The target was a VOC domain-containing protein from Paenibacillus, possibly a single domain of it.

Target sequence: MTGAKHGEIARRSGELKEPRLVIRVDDVEGMIERIMQSGGKIIKQRTEIAEIGMVYASFEDTEGNIVNIVGDM

Starting nanobody (VHH) sequence, numbered sequentially: QVQLQESGGGLVEAGGSLRLSCLGSGLISSLLAMGWFRQAPGKEREFVASIGSFSGSTNYADSVKGRFTISRDNAKNTVYLQMSSLKPEDTAVYYCAGFRIFADIVWGQGTQVTVSS

Predicted complex (target, then binder):
Amino acid sequence: MTGAKHGEIARRSGELKEPRLVIRVDDVEGMIERIMQSGGKIIKQRTEIAEIGMVYASFEDTEGNIVNIVGDM
Amino acid sequence: QVQLQESGGGLVEAGGSLRLSCLGSGLISSLLAMGWFRQAPGKEREFVASIGSFSGSTNYADSVKGRFTISRDNAKNTVYLQMSSLKPEDTAVYYCAGFRIFADIVWGQGTQVTVSS
């Protein structure tokens, strides 16, 4: 490619992949309920990773921070 | 990022044993678990075993239970797959896997295991 540029190649995606905080909880579903009741916004619904027996979810707190929670299935 | 380097593959007779190693480097603290998949010619990649990064809980595919053992040496950032009672149907390329959030998997380059009858 002699410099044609079509920006089809994604840049470093650090800015678009914000979540760095991962919190382990005993009860992911219960934590989701508490987050919803406290005004948080679920961004990624409960998702299972069967191969490792875990579930995760992502939410945005009332200050806009992205927090990921993980737990056992 | 995370990089995974497998080693220990090779040719072994049926009934024999082999230990695979997977060295992790980079941001390995971001992984929820590490484990192994395998892919035989003409087949889809299949799960073999996993070990959780926090609890150390292990999971195994039914086809390898009782024959394979996954373990982890945290000081060396290395996960092992001890394979015993090997059968010709265990012949495959074995891939180390790192499980990240959002069901995202980091793959190693693969190491060939060939079990001769």
């Amino acid at each position: 490619m002699t410099g044609a540029k079509h920006g089809e190649i994604a840049r470093r995606s650090g800015e678009l992949k914000e979540p760095r905080l991962v919190i382990r909880v005993d009860d992911v579903e219960g934590m989701i309920e508490r987050i919803m009741q406290s005004g948080g916004k679920i961004i990624k619904q409960r998702t299972e990773i069967a191969e490792i027996g875990m579930v995760y979810a992502s939410f945005e707190d009332t200050e806009g921070n992205i927090v990921n929670i993980v737990g056992d299935m | 990022q995370v990089q995974l380097q497998e080693s220990g593959g090779g040719l072994v007779e049926a009934g024999g044993s082999l230990r695979l190693s997977c060295l992790g480097s980079g941001l390995i603290s971001s992984l929820l678990a590490m484990g192994w998949f395998r892919q035989a010619p003409g087949k889809e990649r299949e799960f073999v075993a996993s070990i959780g990064s926090f609890s150390g809980s292990t999971n195994y595919a039914d086809s390898v239970k009782g024959r394979f053992t996954i373990s982890r040496d945290n000081a060396k950032n290395t996960v092992y797959l001890q394979m015993s009672s090997l059968k010709p149907e265990d012949t495959a390329v074995y891939y180390c896997a790192g499980f990240r959030i959002f069901a995202d998997i980091v793959w190693g380059q693969g190491t060939q295991v060939t079990v001769s009858s």

All structures and effects described here were computed, and none rests on a binding measurement.

## Step 1: F54→Y/I101→W

The binder mutations F54→Y/I101→W were expected to reduce affinity. In the starting sequence, F54 in CDR2 lay against target R24, and I101 in CDR3 against target Y56 and N68. The variant could not be placed reliably on the target. Tryptophan may have been too bulky, but the two mutations were not separated.

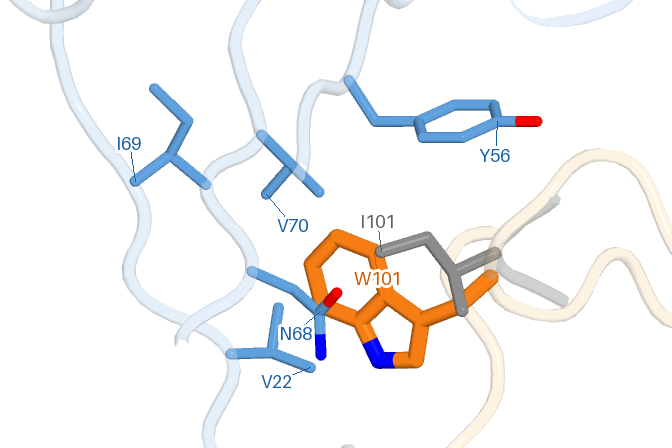
I101→W, overlaid on the parent pose near target V22, Y56, N68 and V70, with the old side chain gray, the new one orange and target residues blue. The close-ups each come from a single predicted structure, whose polar contacts are dashed; the text goes by what most predictions agree on, which may be fewer bonds.

## Step 2: I101→V/F102→A

Predicted affinity was essentially unchanged by I101→V/F102→A in CDR3. Valine retained the contacts with target Y56 and N68. Alanine gave up the phenyl ring's packing against target K44 and Y56, but the pose shifted and its backbone hydrogen-bonded to Y56, which may have compensated. The parent sequence was kept.

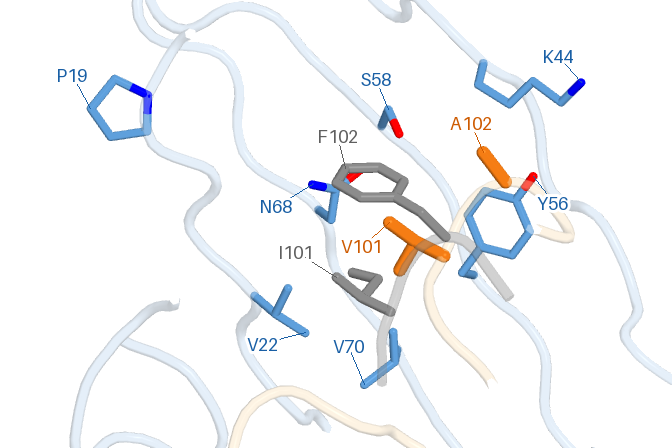
I101→V/F102→A, with target K44, Y56, S58 and N68.

## Step 3: G52→R/A103→E

G52→R/A103→E was expected to enhance affinity and became the parent sequence. Binder G52 in CDR2 had made no stable contact. In a shifted pose, arginine lay along target I52 and M54, hydrogen-bonded to the backbone of target G53 and formed a salt bridge with target D72. Its long aliphatic stem and charged tip suited this hydrophobic patch with an acidic neighbor.

Binder N59 also gained a hydrogen bond to the backbone of target E51, while position 103 in CDR3 remained marginal to the interface. The contacts pointed to arginine as the main contributor, although it was not introduced alone.

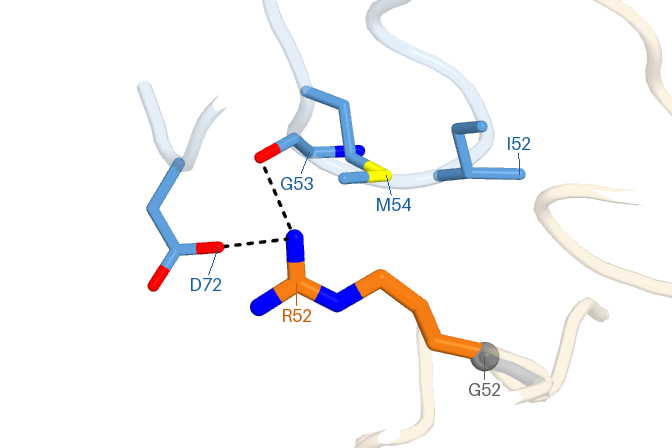
G52→R, with the old binder overlaid on the new pose beside target I52, G53, M54 and D72.

## Step 4: A33→L

A large reduction in affinity was expected from A33→L in CDR1. The alanine had rested against target I52, and with leucine no dependable pose emerged. The space beside that target residue probably had room for a methyl group but not for a longer, branched side chain.

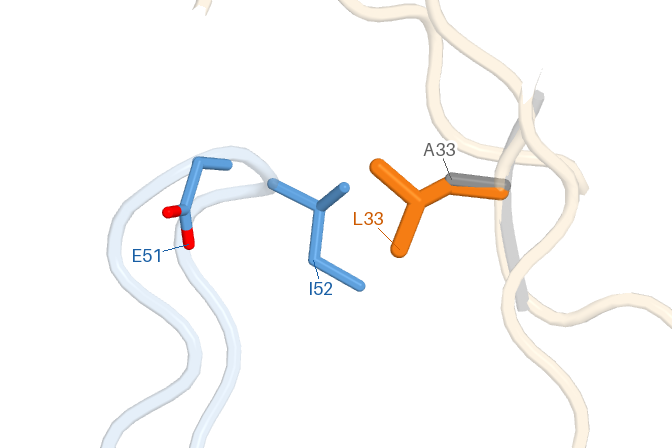
A33→L, overlaid on the parent pose next to target E51 and I52.

## Step 5: S55→D

The CDR2 mutation S55→D was expected to enhance affinity and was carried forward. Serine had no consistent target contact, and aspartate merely placed a negative charge near target D72, which did not explain the gain. The benefit may have been indirect, since binder F54 now also reached target M54 and binder E103 hydrogen-bonded to target Y56.

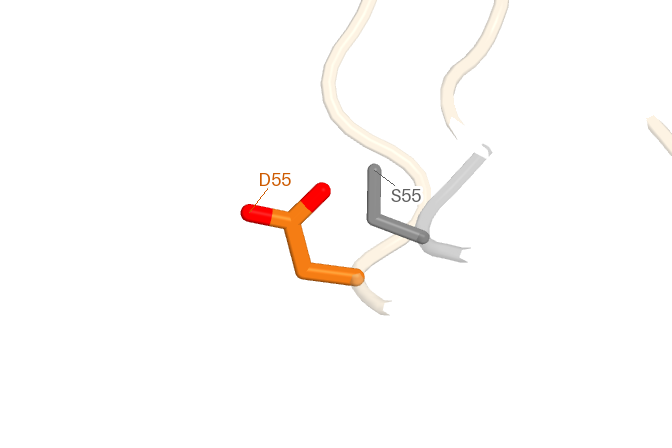
S55→D, with no target residue near enough to be drawn.

## Step 6: F99→D

With F99→D in CDR3, affinity was expected to fall sharply. Phenylalanine had covered target E51 and I52, whereas the aspartate variant had no well-defined binding pose. A short carboxylate was presumably a poor substitute, removing nonpolar surface from the isoleucine and bringing a like charge toward the glutamate.

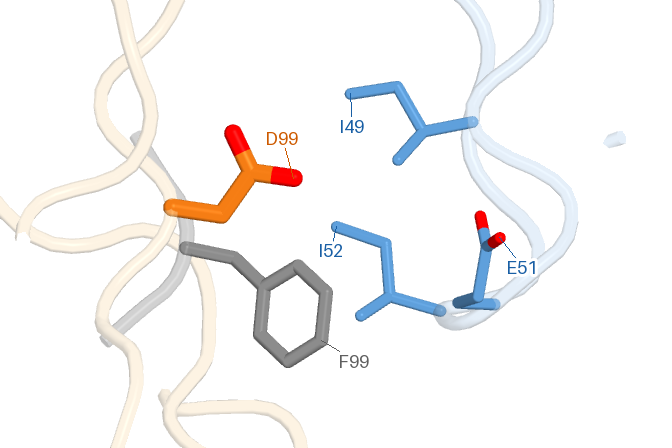
F99→D, with target I49, E51 and I52.

## Step 7: S50→L

S50→L in CDR2 was expected to reduce affinity greatly. The serine hydrogen bond to the backbone of target E51 gave way to leucine packing against target I52. Binder framework residue F47 lost its contact with target E51, and binder R52 lost both its packing on target I52 and its bond to the target G53 backbone. The larger side chain appeared to displace this target loop from its other partners.

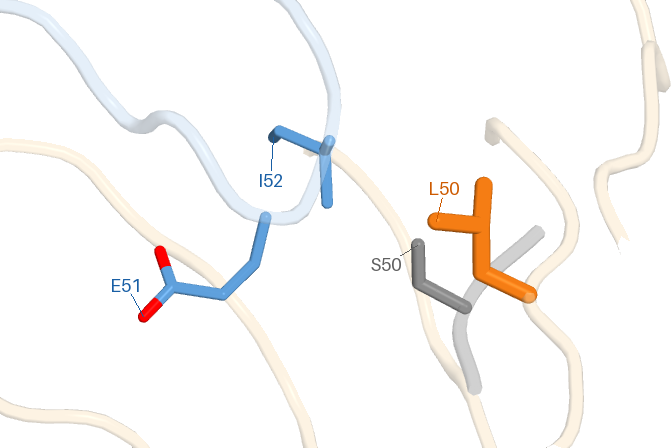
S50→L, beside target E51 and I52.

## Step 8: F54→G/E103→L

Lower affinity was predicted for F54→G/E103→L. Binder F54 had packed against target R24 and M54, while glycine only grazed R24. Leucine at binder position 103 exchanged a hydrogen bond to target Y56 for packing against target T47, I49 and Y56. Binder F99 and I101 also reached target I49 and V22, respectively. These nonpolar additions apparently did not make up for the missing ring, the missing hydrogen bond, or both.

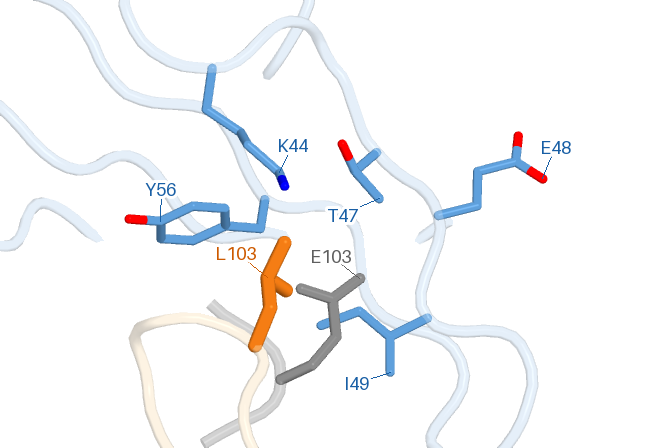
E103→L, with target K44, T47, I49 and Y56.

## Step 9: R52→E

The binder charge reversal R52→E was expected to reduce affinity severely. Glutamate formed a salt bridge with target R24, as did binder D55, and it still touched target M54. However, the arginine's contacts with target I52 and G53 disappeared, and the salt bridge with target D72 became a like-charge pairing. Binder L32 also left target I52. Pairing with D72 while covering the adjacent loop thus seemed more valuable than complementing R24.

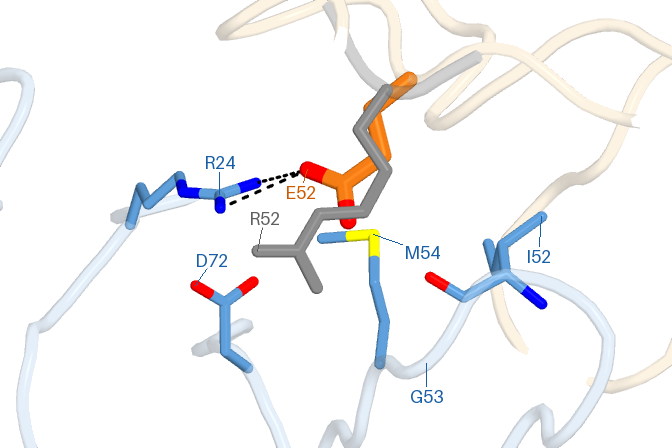
R52→E, among target R24, I52, G53, M54 and D72.

## Step 10: S50→I/F102→L

For S50→I/F102→L, the expected reduction in affinity was large. Like leucine in step 7, binder I50 pressed against target I52 in place of bonding to the E51 backbone. The pose shifted, with binder L32 and R52 leaving target I52 and binder F37 replacing F47 against target E51.

Binder L102 kept target K44 and Y56 and gained a backbone hydrogen bond to Y56, but lacked the ring's contacts with target S58 and N68. Because alanine at 102 had been tolerated in step 2, position 50 was the likelier cause.

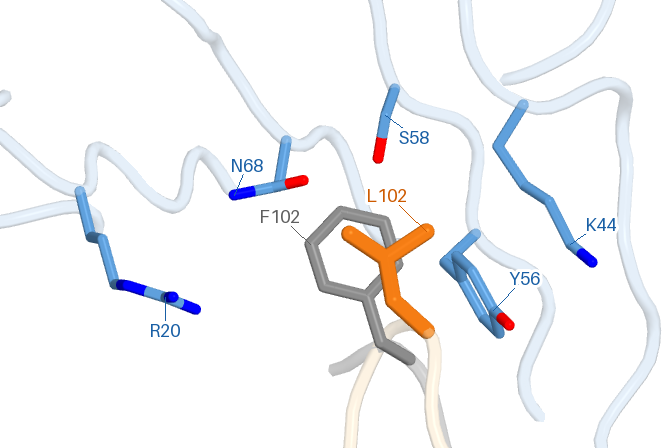
F102→L, with target K44, Y56, S58 and N68.

## Step 11: S50→R/F54→Q

S50→R/F54→Q in CDR2 was also expected to reduce affinity substantially. The mutations removed the hydroxyl that bonded to the target E51 backbone and the ring that lay on target R24 and M54, and no credible pose was found. Crowding by arginine would fit the other results at binder position 50, though glutamine may have contributed.

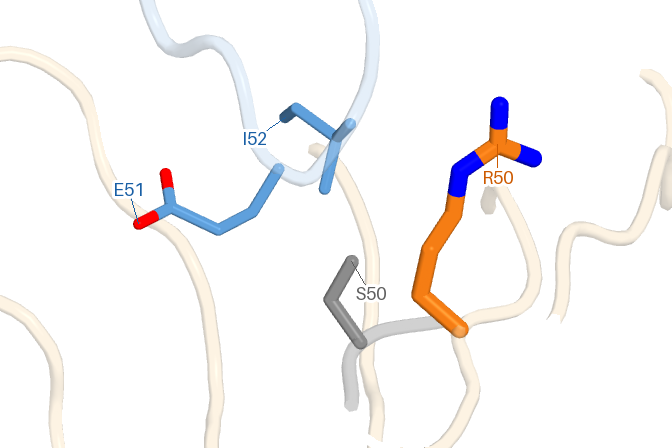
S50→R, near target E51 and I52.

## Step 12: R52→T/E103→T

Predicted affinity dropped steeply with R52→T/E103→T. Binder T52 only brushed target I52 and M54, probably being too short to reach the arginine's polar partners, target G53 and D72. Binder T103 lost the hydrogen bond to target Y56. A new salt bridge between binder D55 and target R24 accompanied a large loss overall, as in step 9.

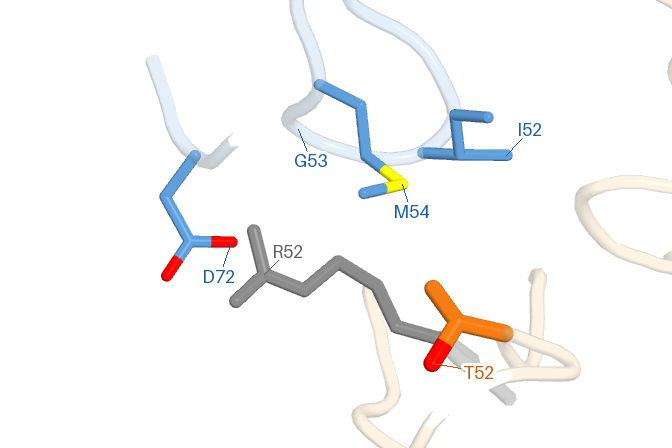
R52→T, with target I52, G53, M54 and D72.

## Step 13: I105→P

I105→P in CDR3 was expected to leave affinity about the same, and it was not retained. Neither side chain engaged the target consistently, which probably explained the tolerance. Elsewhere, binder F99 gained packing against target I49, and binder E103 lost its hydrogen bond to target Y56.

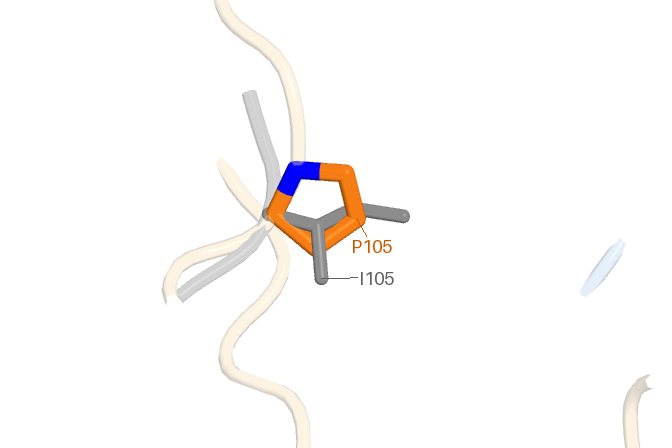
I105→P, with no target residue within drawing range.

## Step 14: R52→H/I101→V

The pair R52→H/I101→V was expected to reduce affinity markedly. Binder H52 still packed against target I52 and M54 and bonded to the I52 backbone, but lacked the links to target G53 and D72. Binder N59 moved its hydrogen bond from the backbone of target E51 to that of I52.

Binder V101 kept target Y56 and N68 and added a backbone bond to Y56, but lost target V70. Given the tolerance of valine in step 2, loss of the arginine was the more plausible explanation.

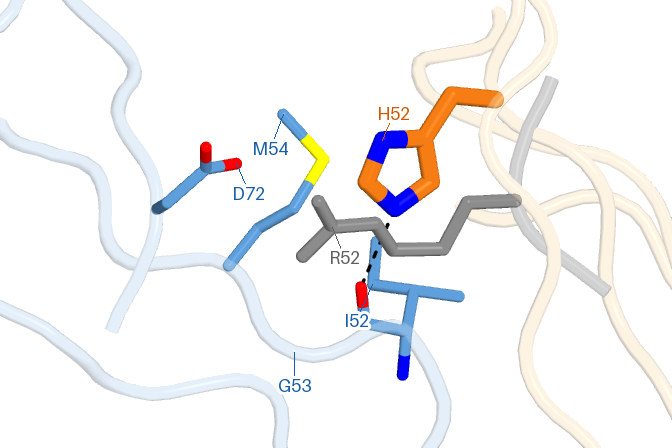
R52→H, alongside target I52, G53, M54 and D72.

## Step 15: F54→Y/I101→V

Enhanced affinity was expected from F54→Y/I101→V, which became the parent sequence. Binder Y54 preserved the ring's packing against target R24 and M54, and its hydroxyl allowed a hydrogen bond to target D72. Binder V101 held target Y56 and N68 but no longer reached V70. Binder E103 gained a salt bridge with target K44, although binder R100 approached the like-charged target R20.

Neither mutation was tested alone. Since tyrosine was also present in step 1, the comparison suggested that tryptophan at 101 had caused that earlier loss.

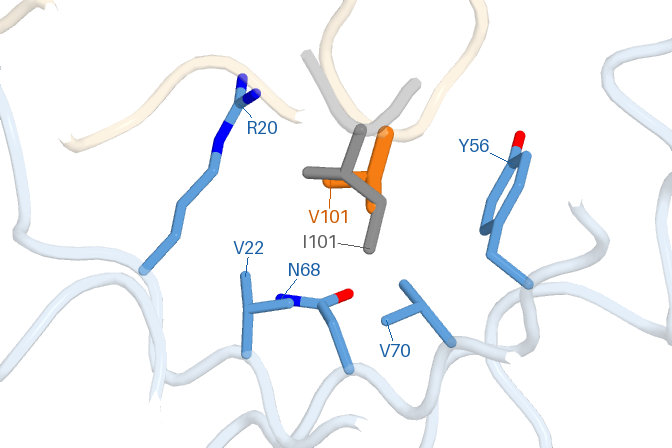
I101→V, with target V22, Y56, N68 and V70.

## Step 16: S30→G

S30→G in CDR1 was expected to reduce affinity. Neither residue made a lasting target contact, so direct interactions did not account for the result. Glycine may have loosened the loop. Farther away, binder E103 lost its hydrogen bond to target Y56, while binder F99 gained contact with target I49.

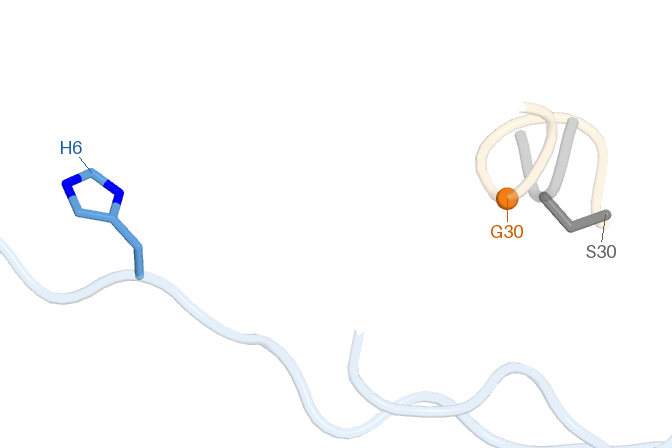
S30→G, with target H6.

## Step 17: Y54→A/V101→P

A major reduction in predicted affinity followed Y54→A/V101→P. Binder A54 scarcely reached target R24 and had no contact with target M54 or D72. Binder P101 only skimmed target R20 and Y56, where valine had packed against Y56 and N68. Binder L32 lost target V70, and the salt bridge from binder E103 to target K44 disappeared. Proline may also have distorted CDR3, and either mutation could have driven the loss.

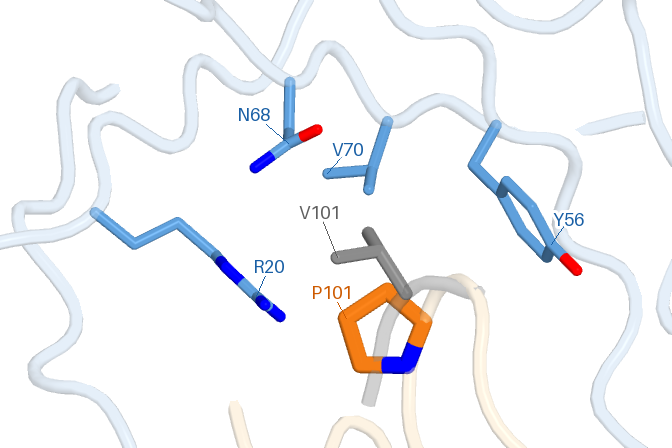
V101→P, with target R20, Y56, N68 and V70.

## Step 18: S29→Y/S30→A

The CDR1 mutations S29→Y/S30→A were expected to reduce affinity. Neither serine had a persistent target contact; tyrosine added only a glancing one with target H6, and alanine added none. The effect was probably indirect, as binder L32 lost target V70 and binder E103 lost its salt bridge with target K44. The parent sequence was kept.

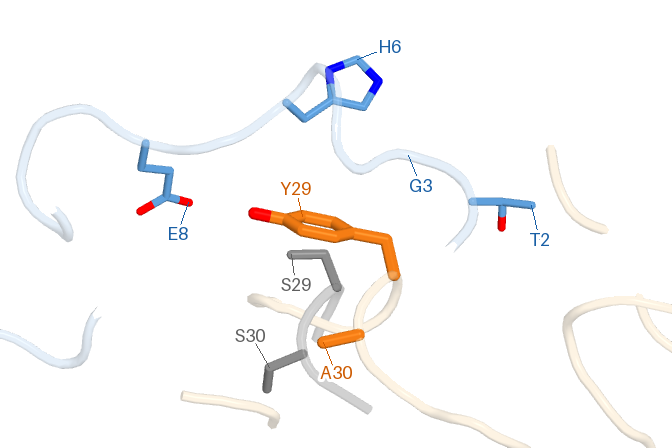
S29→Y/S30→A, with target T2, G3, H6 and E8.

## Final design

The best design was that of step 15, carrying G52→R/F54→Y/S55→D/I101→V/A103→E. Its affinity was expected to be far higher than that of the starting nanobody, and its interface was modelled with moderate confidence.

Final sequence: QVQLQESGGGLVEAGGSLRLSCLGSGLISSLLAMGWFRQAPGKEREFVASIRSYDGSTNYADSVKGRFTISRDNAKNTVYLQMSSLKPEDTAVYYCAGFRVFEDIVWGQGTQVTVSS

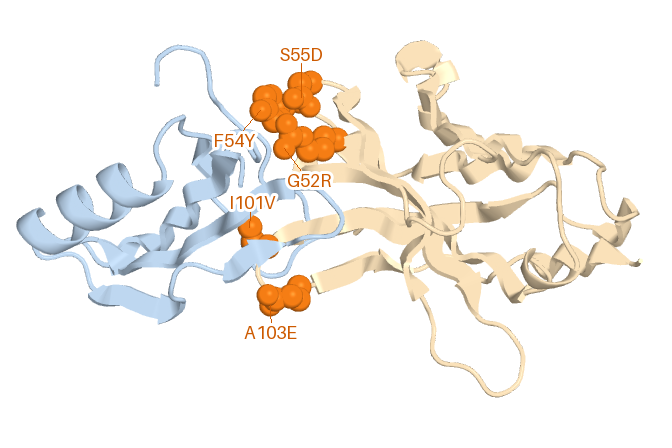
The final complex, with the target pale blue, the binder pale orange and the side chains that differ from the start as orange spheres.

## Preferences of the target

The predictions favored a close fit around the target loop at E51 and I52, held by binder L32, A33, F47, S50, N59 and F99. This meant small residues at binder positions 33 and 50, with serine bonding to the loop backbone, and a nonpolar ring at 99. Beside the loop, they favored arginine at binder 52, spanning target I52 and M54 to reach D72. An aromatic residue was preferred at binder 54, where tyrosine could cover target R24 and M54 and also bond to D72. Aspartate at binder 55 helped, apparently indirectly.

On the target strands around Y56, the predictions favored a modest branched side chain at binder 101, with more latitude at 102. Acidic binder residues E103 and D104 complemented target K44 and R20, respectively, although their individual contributions were not established.

The predictions argued against added bulk at binder 33 or 50, aspartate at 99, and replacing R52 or the ring at 54. Tryptophan and proline at 101 appeared only in disfavored pairs. Mutations involving binder S30 were also disfavored, even though that residue made no stable contact with the target.